Changing a nanobody against a Synechococcus transglycosylase

The target is a transglycosylase SLT domain-containing protein from an unclassified Synechococcus, possibly just one domain of it.

Target sequence: MLTAIRQVWPAAHHESAIRLARLESGLSPTARGCAGACLGLFQIHYSANRQLMAAMGIHTPDQLLDPVVNSTVAYRLFRESGWSPWGGQP

Starting nanobody, numbered sequentially along the chain: QVQLQESGGGLVQAGGSLRLSCAASGSIGSIYYMDWDRQAPGKQRELVATIYGDGSLRYADSVKGRFTISRDNAKNTVYLQMNSLKPEDTAVYYCNAFIRDLSGLSRIYWGQGTQVTVSS

Predicted complex (target, then binder):
């Protein structure tokens, strides 16, 4: 779990990203929240992000249960919008 | 395994052009995206341009209209054509890619960076 975050996020953001993943999913890559709509380490909402999902070739929600895929989507969202997708957390 | 090889950096006068290359080699199955990032001294790393697996493109506002990202799928190589360069474009430019290898393992790969210096 931590390797998936450290591999993807730059070192300056490791502590914050790990803290957020712990808050969102308890570091569980298989976590499902929001009545099943939020998935994985960073609780990514698949359908709310479907333009990005299609561009990346992520065609099923269950692909977000892969910790590296989830972490990479989360970092992409962070670069675009900061922590806003997670309500300003960590 | 996958490797990224960057090239094309250098010194150029303001108003000039450079073309950066990033070649991916190894056991490439599919490419989710390839990026160019940059980092100037004392600044945060900035996303410059992205080409996604479906061919769609994205640019930072600071480079729109001046930089073009493109891909040669036969060579698994991504290019960044940088025109109308400004001193503010001076930075180390990094290639990175999110790639699924032929065994189905997905990983981020990072280049070591290439220096671009734009003199006034």
């Amino acid at each position: 779990m931590l390797t998936a975050i450290r591999q993807v996020w730059p070192a300056a953001h490791h502590e914050s990203a790990i803290r957020l993943a712990r808050l969102e999913s308890g570091l569980s890559p298989t976590a499902r929240g929001c009545a099943g709509a939020c998935l994985g380490l960073f609780q990514i909402h698949y359908s709310a992000n479907r333009q990005l999902m299609a561009a990346m070739g992520i065609h099923t929600p269950d692909q977000l249960l892969d910790p590296v895929v989830n972490s990479t989507v989360a970092y992409r969202l962070f670069r675009e919008s900061g922590w806003s997708p997670w309500g300003g957390q960590p | 395994q996958v490797q990224l090889q960057e090239s094309g950096g250098g010194l150029v006068q303001a108003g000039g052009s450079l073309r950066l290359s990033c070649a991916a080699s190894g056991s490439i199955g599919s490419i989710y995206y390839m990026d160019w990032d940059r980092q100037a001294p004392g600044k945060q790393r900035e996303l410059v341009a992205t080409i996604y697996g479906d061919g769609s493109l994205r640019y930072a506002d600071s480079v729109k209209g001046r930089f073009t990202i493109s891909r040669d799928n036969a060579k698994n190589t991504v290019y960044l054509q940088m025109n109308s360069l400004k001193p503010e474009d001076t930075a180390v430019y990094y290639c990175n890619a999110f790639i699924r290898d032929l065994s189905g393992l997905s990983r981020i790969y990072w280049g070591q960076g290439t220096q671009v210096t734009v003199s006034s």

All structures and binding outcomes here are computed, and none has been measured in an experiment.

Round 1 tries Y52R in the binder's CDR2, where Tyr52 rests against the target's Leu52, Ala55 and Met56. The result is a large predicted loss, with no reliable model of the complex. A charged, flexible arginine is probably a poor substitute for an aromatic ring on this nonpolar patch.

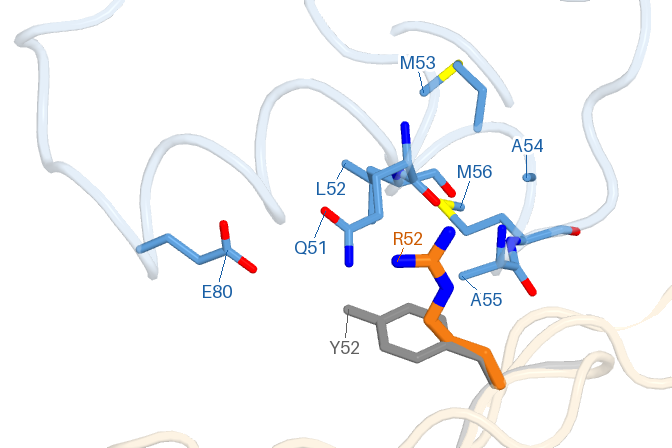
Y52R overlaid on the earlier pose near target Leu52, Ala55 and Met56, with the old side chain gray, the new one orange and target residues blue. Here and below, any dashes link polar atoms that lie close in one sampled model; the text goes by what most predictions agree on, which may be fewer bonds.

Round 2 makes the replacement I108F in CDR3, where Ile108 touches the target's Val8 and Thr72. Predicted binding is reduced, and the pose becomes uncertain. Both side chains are hydrophobic, so the ring's bulk or shape may be the difficulty.

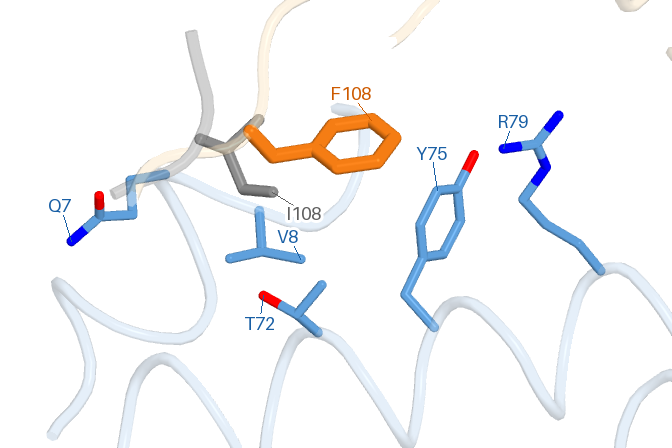
I108F with target Val8, Thr72 and Tyr75.

Round 3 tests L102E at a CDR3 position with no lasting target contact. Predicted binding is essentially unchanged, so the starting design remains the running best. Glu102 also stays clear of the target, which likely explains why its charge is tolerated.

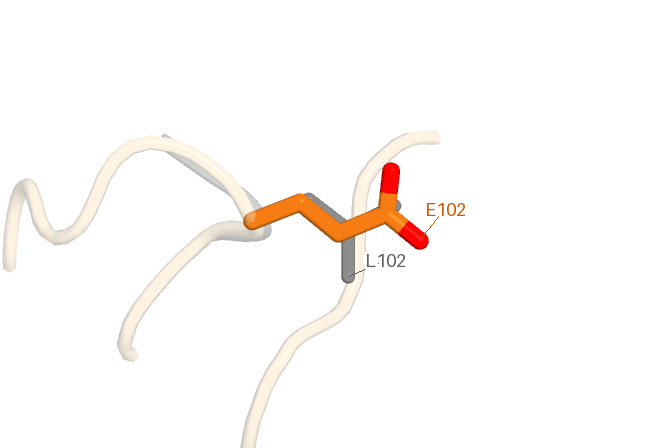
L102E, with no target residue near enough to draw.

Round 4 combines D35E/I108R. Asp35 in CDR1 forms a salt bridge with the target's Arg76, while Ile108 lies against target Val8 and Thr72. A large predicted loss follows, without a dependable pose. The longer acid could misalign the bridge, or arginine could bury a charge beside target Val8, but the two effects cannot be separated.

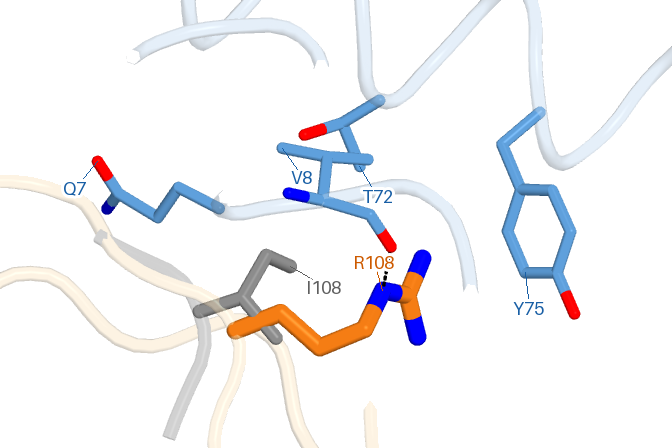
I108R with target Val8, Thr72 and Tyr75.

Round 5 pairs Y32V/I108L, changing the CDR1 tyrosine that covers the target's Met56 and Ile58 along with the isoleucine beside target Val8 and Thr72. Predicted binding is greatly reduced, and the binder cannot be placed with confidence. Valine may be too short to cover what the ring did, though either replacement could contribute.

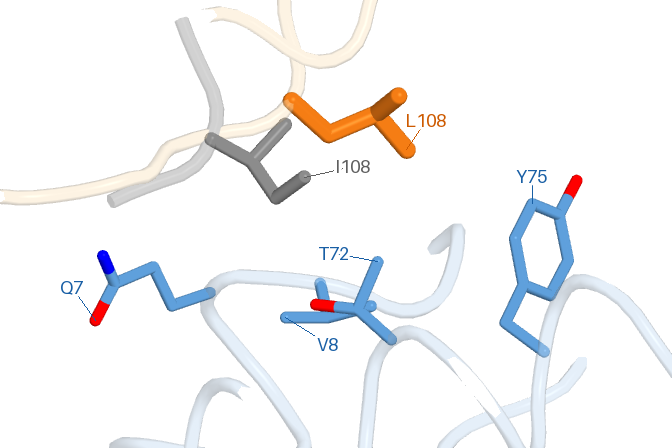
I108L with target Val8, Thr72 and Tyr75.

Round 6 introduces S106N in CDR3, where Ser106 only grazes the target's Val68 and Val69. This brings a large predicted gain and becomes the running best. Asn106 packs against both valines and hydrogen bonds to target Asp66, although the binder's Ile108 loses touch with target Thr72. The larger amide seems to fill spare room while offering the acid a hydrogen bond donor.

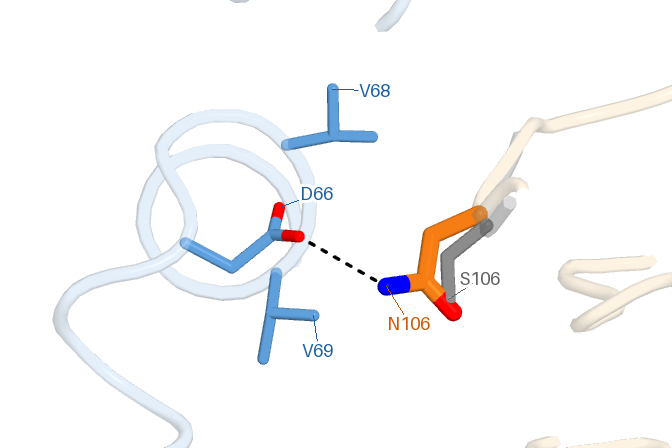
S106N with target Asp66, Val68 and Val69.

Round 7 applies Y32M/Y52L/G53S. Tyr32 covers target Met56 and Ile58, Tyr52 now touches target Arg76 as well as Leu52, Ala55 and Met56, and Gly53 shares a backbone hydrogen bond with target Ala55. The outcome is a large predicted loss with no trustworthy pose. Removing both rings around target Met56 is a plausible cause, but no single replacement is isolated.

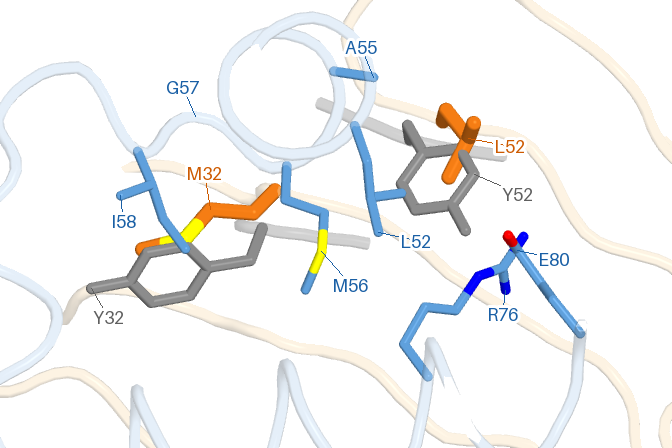
Y52L and Y32M with target Leu52, Ala55, Met56, Ile58 and Arg76.

Round 8 tries F98L/I108L in CDR3. Phe98 contacts the target's Met56, Val68, Val69 and Thr72, and Ile108 contacts its Val8. Predicted binding is improved, and both leucines join the running best. Leu98 retains target Val69 and Thr72, Leu108 reaches target Gln7 as well as Val8, and the binder's Asn106 trades packing on target Val68 for Asp66. The pair may simply fit this helical surface more comfortably. That I108L is acceptable here also casts suspicion on Y32V in round 5, although the surrounding sequence differs.

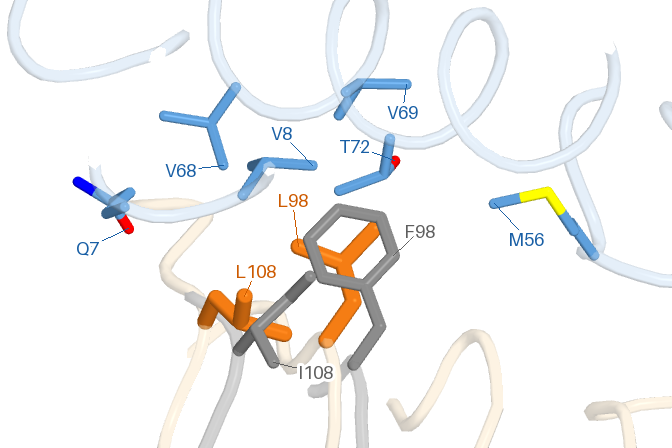
F98L and I108L with target Gln7, Val8, Val69 and Thr72.

Round 9 tests Y33M in CDR1. Tyr33 lies against the target's Met56, Thr72 and Arg76 and hydrogen bonds to that arginine. There is a predicted gain, and the replacement is kept. Met33 still packs against target Thr72 and Arg76, while the binder's framework residues Arg45 and Leu47 gain contact with target Pro10 and Arg76, respectively. The binder's Thr50 and Tyr52 lose their hydrogen bonds to that arginine, and Tyr52 its packing there too. A flexible methionine may let the framework settle closer, outweighing those losses.

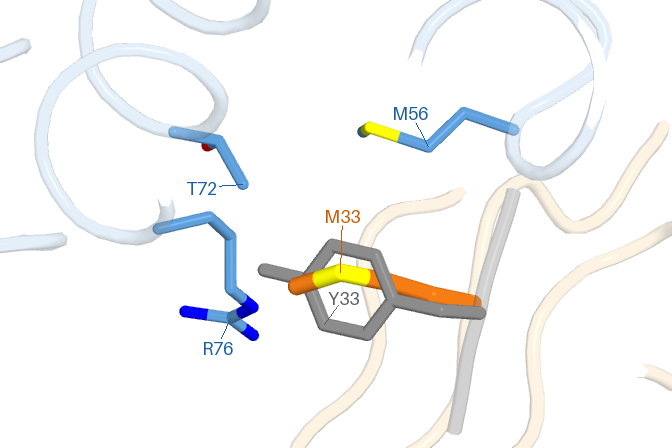
Y33M with target Met56, Thr72 and Arg76.

Round 10 combines R58Y/L98K/R107K. Arg58 in CDR2 forms a salt bridge with target Glu80, Leu98 sits on target Val69 and Thr72, and Arg107 in CDR3 brushes target Gln7 and Val68. Predicted binding falls sharply, and no convincing pose emerges. Removing the bridge and putting lysine on a largely nonpolar surface are both possible causes.

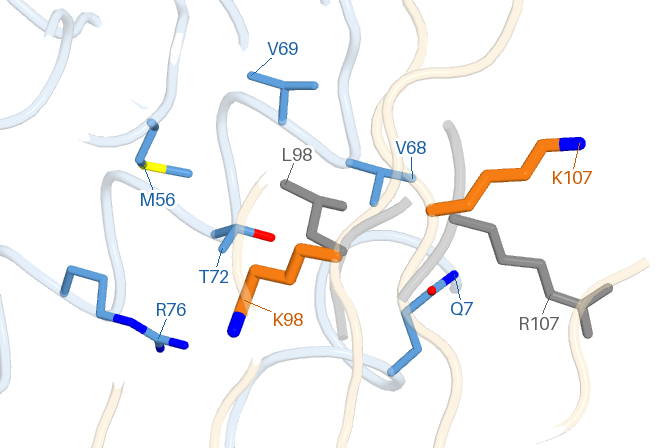
L98K and R107K overlaid on the earlier pose near target Gln7, Val68, Val69 and Thr72.

Round 11 makes D35G/G53A/D101L. Asp35 holds its salt bridge to target Arg76, Gly53 bonds to the backbone of target Ala55, and Asp101 in CDR3 has no persistent contact. A predicted gain makes this the running best. Ala53 keeps the backbone bond and adds packing against target Met56, and the binder's Thr50 regains its hydrogen bond to target Arg76. Neither Gly35 nor Leu101 steadily touches the target. The added methyl group may help, but the credit belongs to the set, which does without the Asp35 bridge.

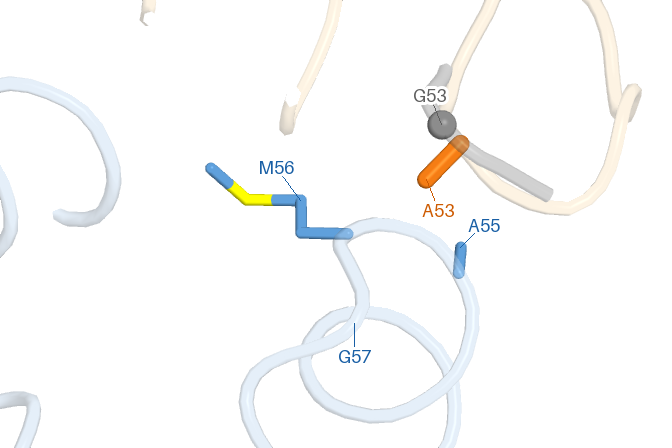
G53A with target Ala55, Met56 and Gly57.

Round 12 tries G29F/N106S. Gly29 in CDR1 makes no stable contact, while Asn106 hydrogen bonds to target Asp66 and packs against both it and Val69. Predicted binding is reduced. Phe29 finds no steady partner, and Ser106 bonds to target Asp66 through side chain and backbone but gives up the packing. The binder's Tyr52 and Leu108 gain hydrogen bonds to target Arg76 and Gln7, respectively, while its Arg45 leaves target Pro10. Together with round 6, this suggests that asparagine's packing matters, although G29F may share the blame.

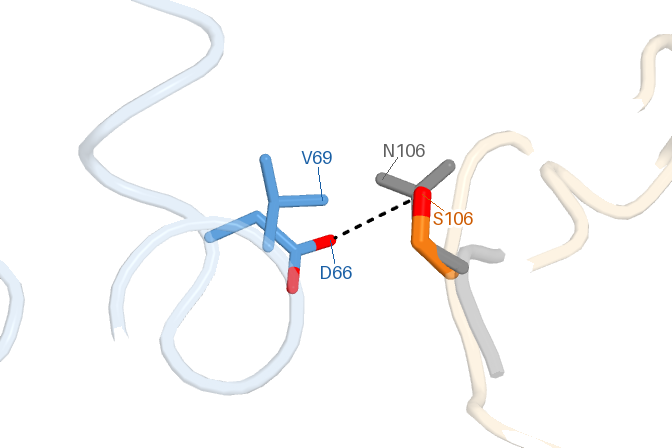
N106S with target Asp66 and Val69.

Round 13 pairs T50Y/L108I. Thr50 in CDR2 both touches and hydrogen bonds to target Arg76, and Leu108 rests on target Gln7 and Val8. The pair gives a predicted loss. Tyr50 keeps the packing without the hydrogen bond, while Ile108 keeps its partners and adds target Val68. A small hydroxyl side chain may be better placed to bond with the arginine, but the isoleucine could also be responsible.

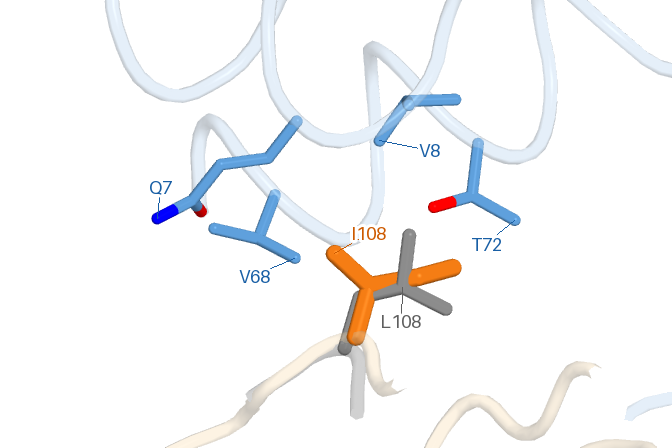
L108I with target Gln7, Val8, Val68 and Thr72.

Round 14 tests D54N in CDR2, where Asp54 packs against target Ala55 and shares a backbone hydrogen bond with it. Predicted binding stays about level, and the running best keeps Asp54. Asn54 preserves both interactions, and the binder's Arg45 adds a hydrogen bond to the backbone of target Trp9. Charge appears to matter little at a position that bonds through its backbone.

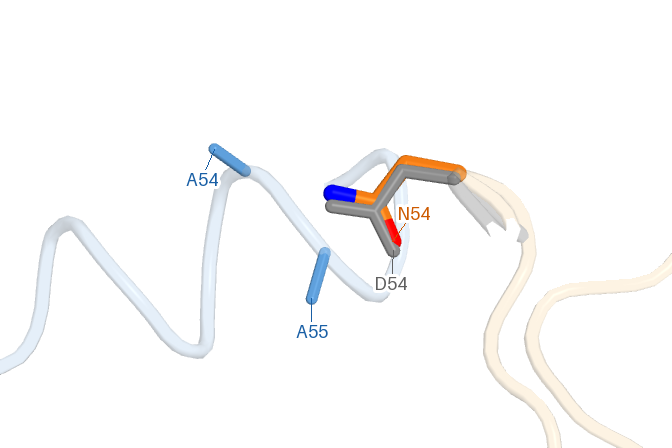
D54N with target Ala54 and Ala55.

Round 15 introduces L98D at the leucine lying against target Val69 and Thr72. The predicted loss is large, and the complex has no reliable pose. Aspartate would probably have to shed water here with little to compensate its charge. Since lysine also appeared in a large predicted loss, this site may disfavor either charge.

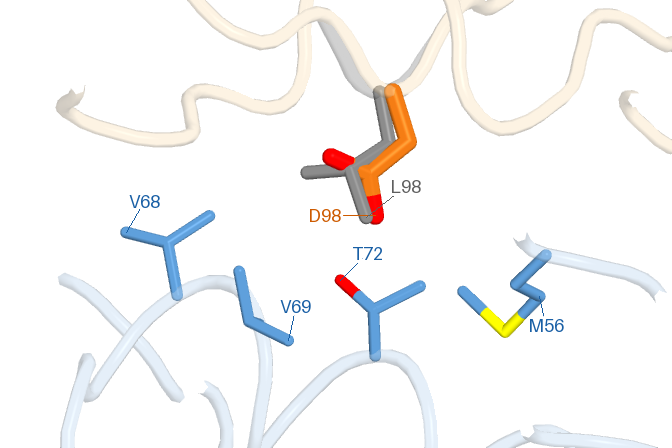
L98D overlaid on the earlier pose near target Met56, Val68, Val69 and Thr72.

Round 16 applies M33E/L98F. Met33 touches target Thr72 and Arg76, and Leu98 touches target Val69 and Thr72. Predicted binding is much reduced, with the pose left unresolved. Phenylalanine was accommodated at 98 in earlier designs, so glutamate is the likelier culprit, though it is not tested alone. A nearby target arginine may not be enough to make an acid welcome at a packing position.

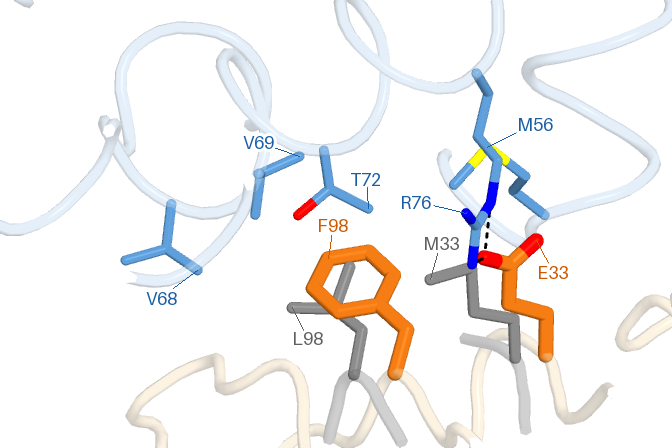
L98F and M33E with target Val69, Thr72 and Arg76.

Round 17 makes the replacement Y52N, at the tyrosine covering target Leu52, Ala55 and Met56. A large predicted loss results. Asn52 keeps target Ala55 and hydrogen bonds to target Arg76, but it loses the leucine and methionine, and the binder's Thr50 loses its own bond to the arginine. The new polar contact apparently cannot make up for the ring's broad packing.

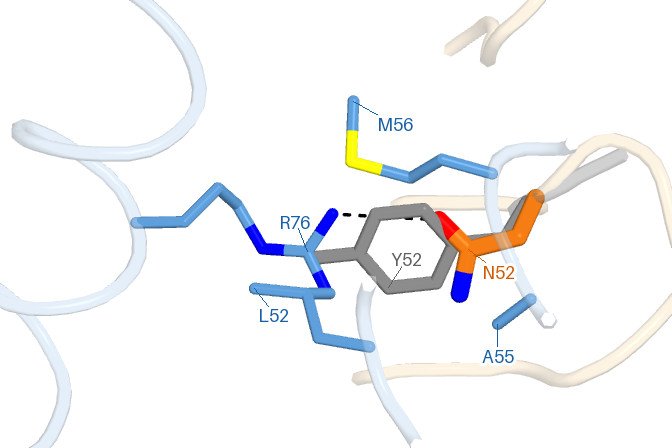
Y52N with target Leu52, Ala55, Met56 and Arg76.

The overall best is the design from round 11, carrying Y33M/D35G/G53A/F98L/D101L/S106N/I108L. It has a confidently modeled interface and a large predicted gain over the start.

Final sequence: QVQLQESGGGLVQAGGSLRLSCAASGSIGSIYMMGWDRQAPGKQRELVATIYADGSLRYADSVKGRFTISRDNAKNTVYLQMNSLKPEDTAVYYCNALIRLLSGLNRLYWGQGTQVTVSS

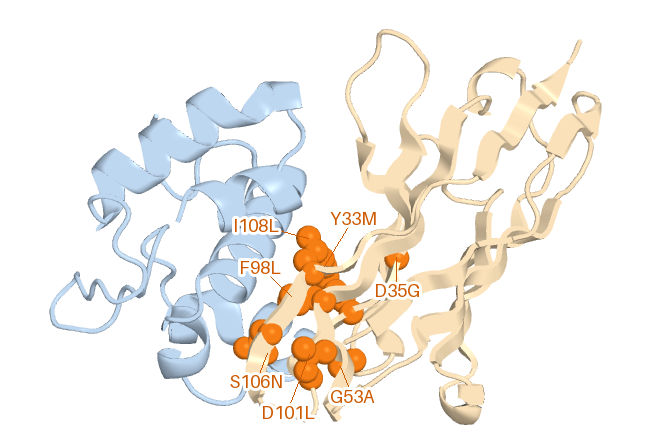
The final complex, with the target pale blue, the binder pale orange and side chains that differ from the start as orange spheres.

Against this target, the predictions favor aromatic cover around its Met56, supplied by the binder's Tyr52 and, less certainly, Tyr32. Beside them, binder Ala53 and Asp54 bond to the backbone of target Ala55. They also favor aliphatic side chains on the target's helices: Met33 against Thr72 and Arg76, Leu98 against Val69 and Thr72, and Leu108 against Gln7 and Val8. The best supported polar choice is binder Asn106, which combines packing with a hydrogen bond to target Asp66. The binder's Thr50 bond to target Arg76 and Arg58 bridge to target Glu80 look worth keeping, though neither is tested alone, and framework residues Gln44, Arg45 and Trp110 extend the interface across the target's stretch from Gln7 to Ala12.

The predictions argue against charge at binder positions 52 and 98, and probably at 33 and 108, as well as against removing the ring at 52 or adding one at 108. The charge changes tried at binder positions 54 and 102 make little predicted difference.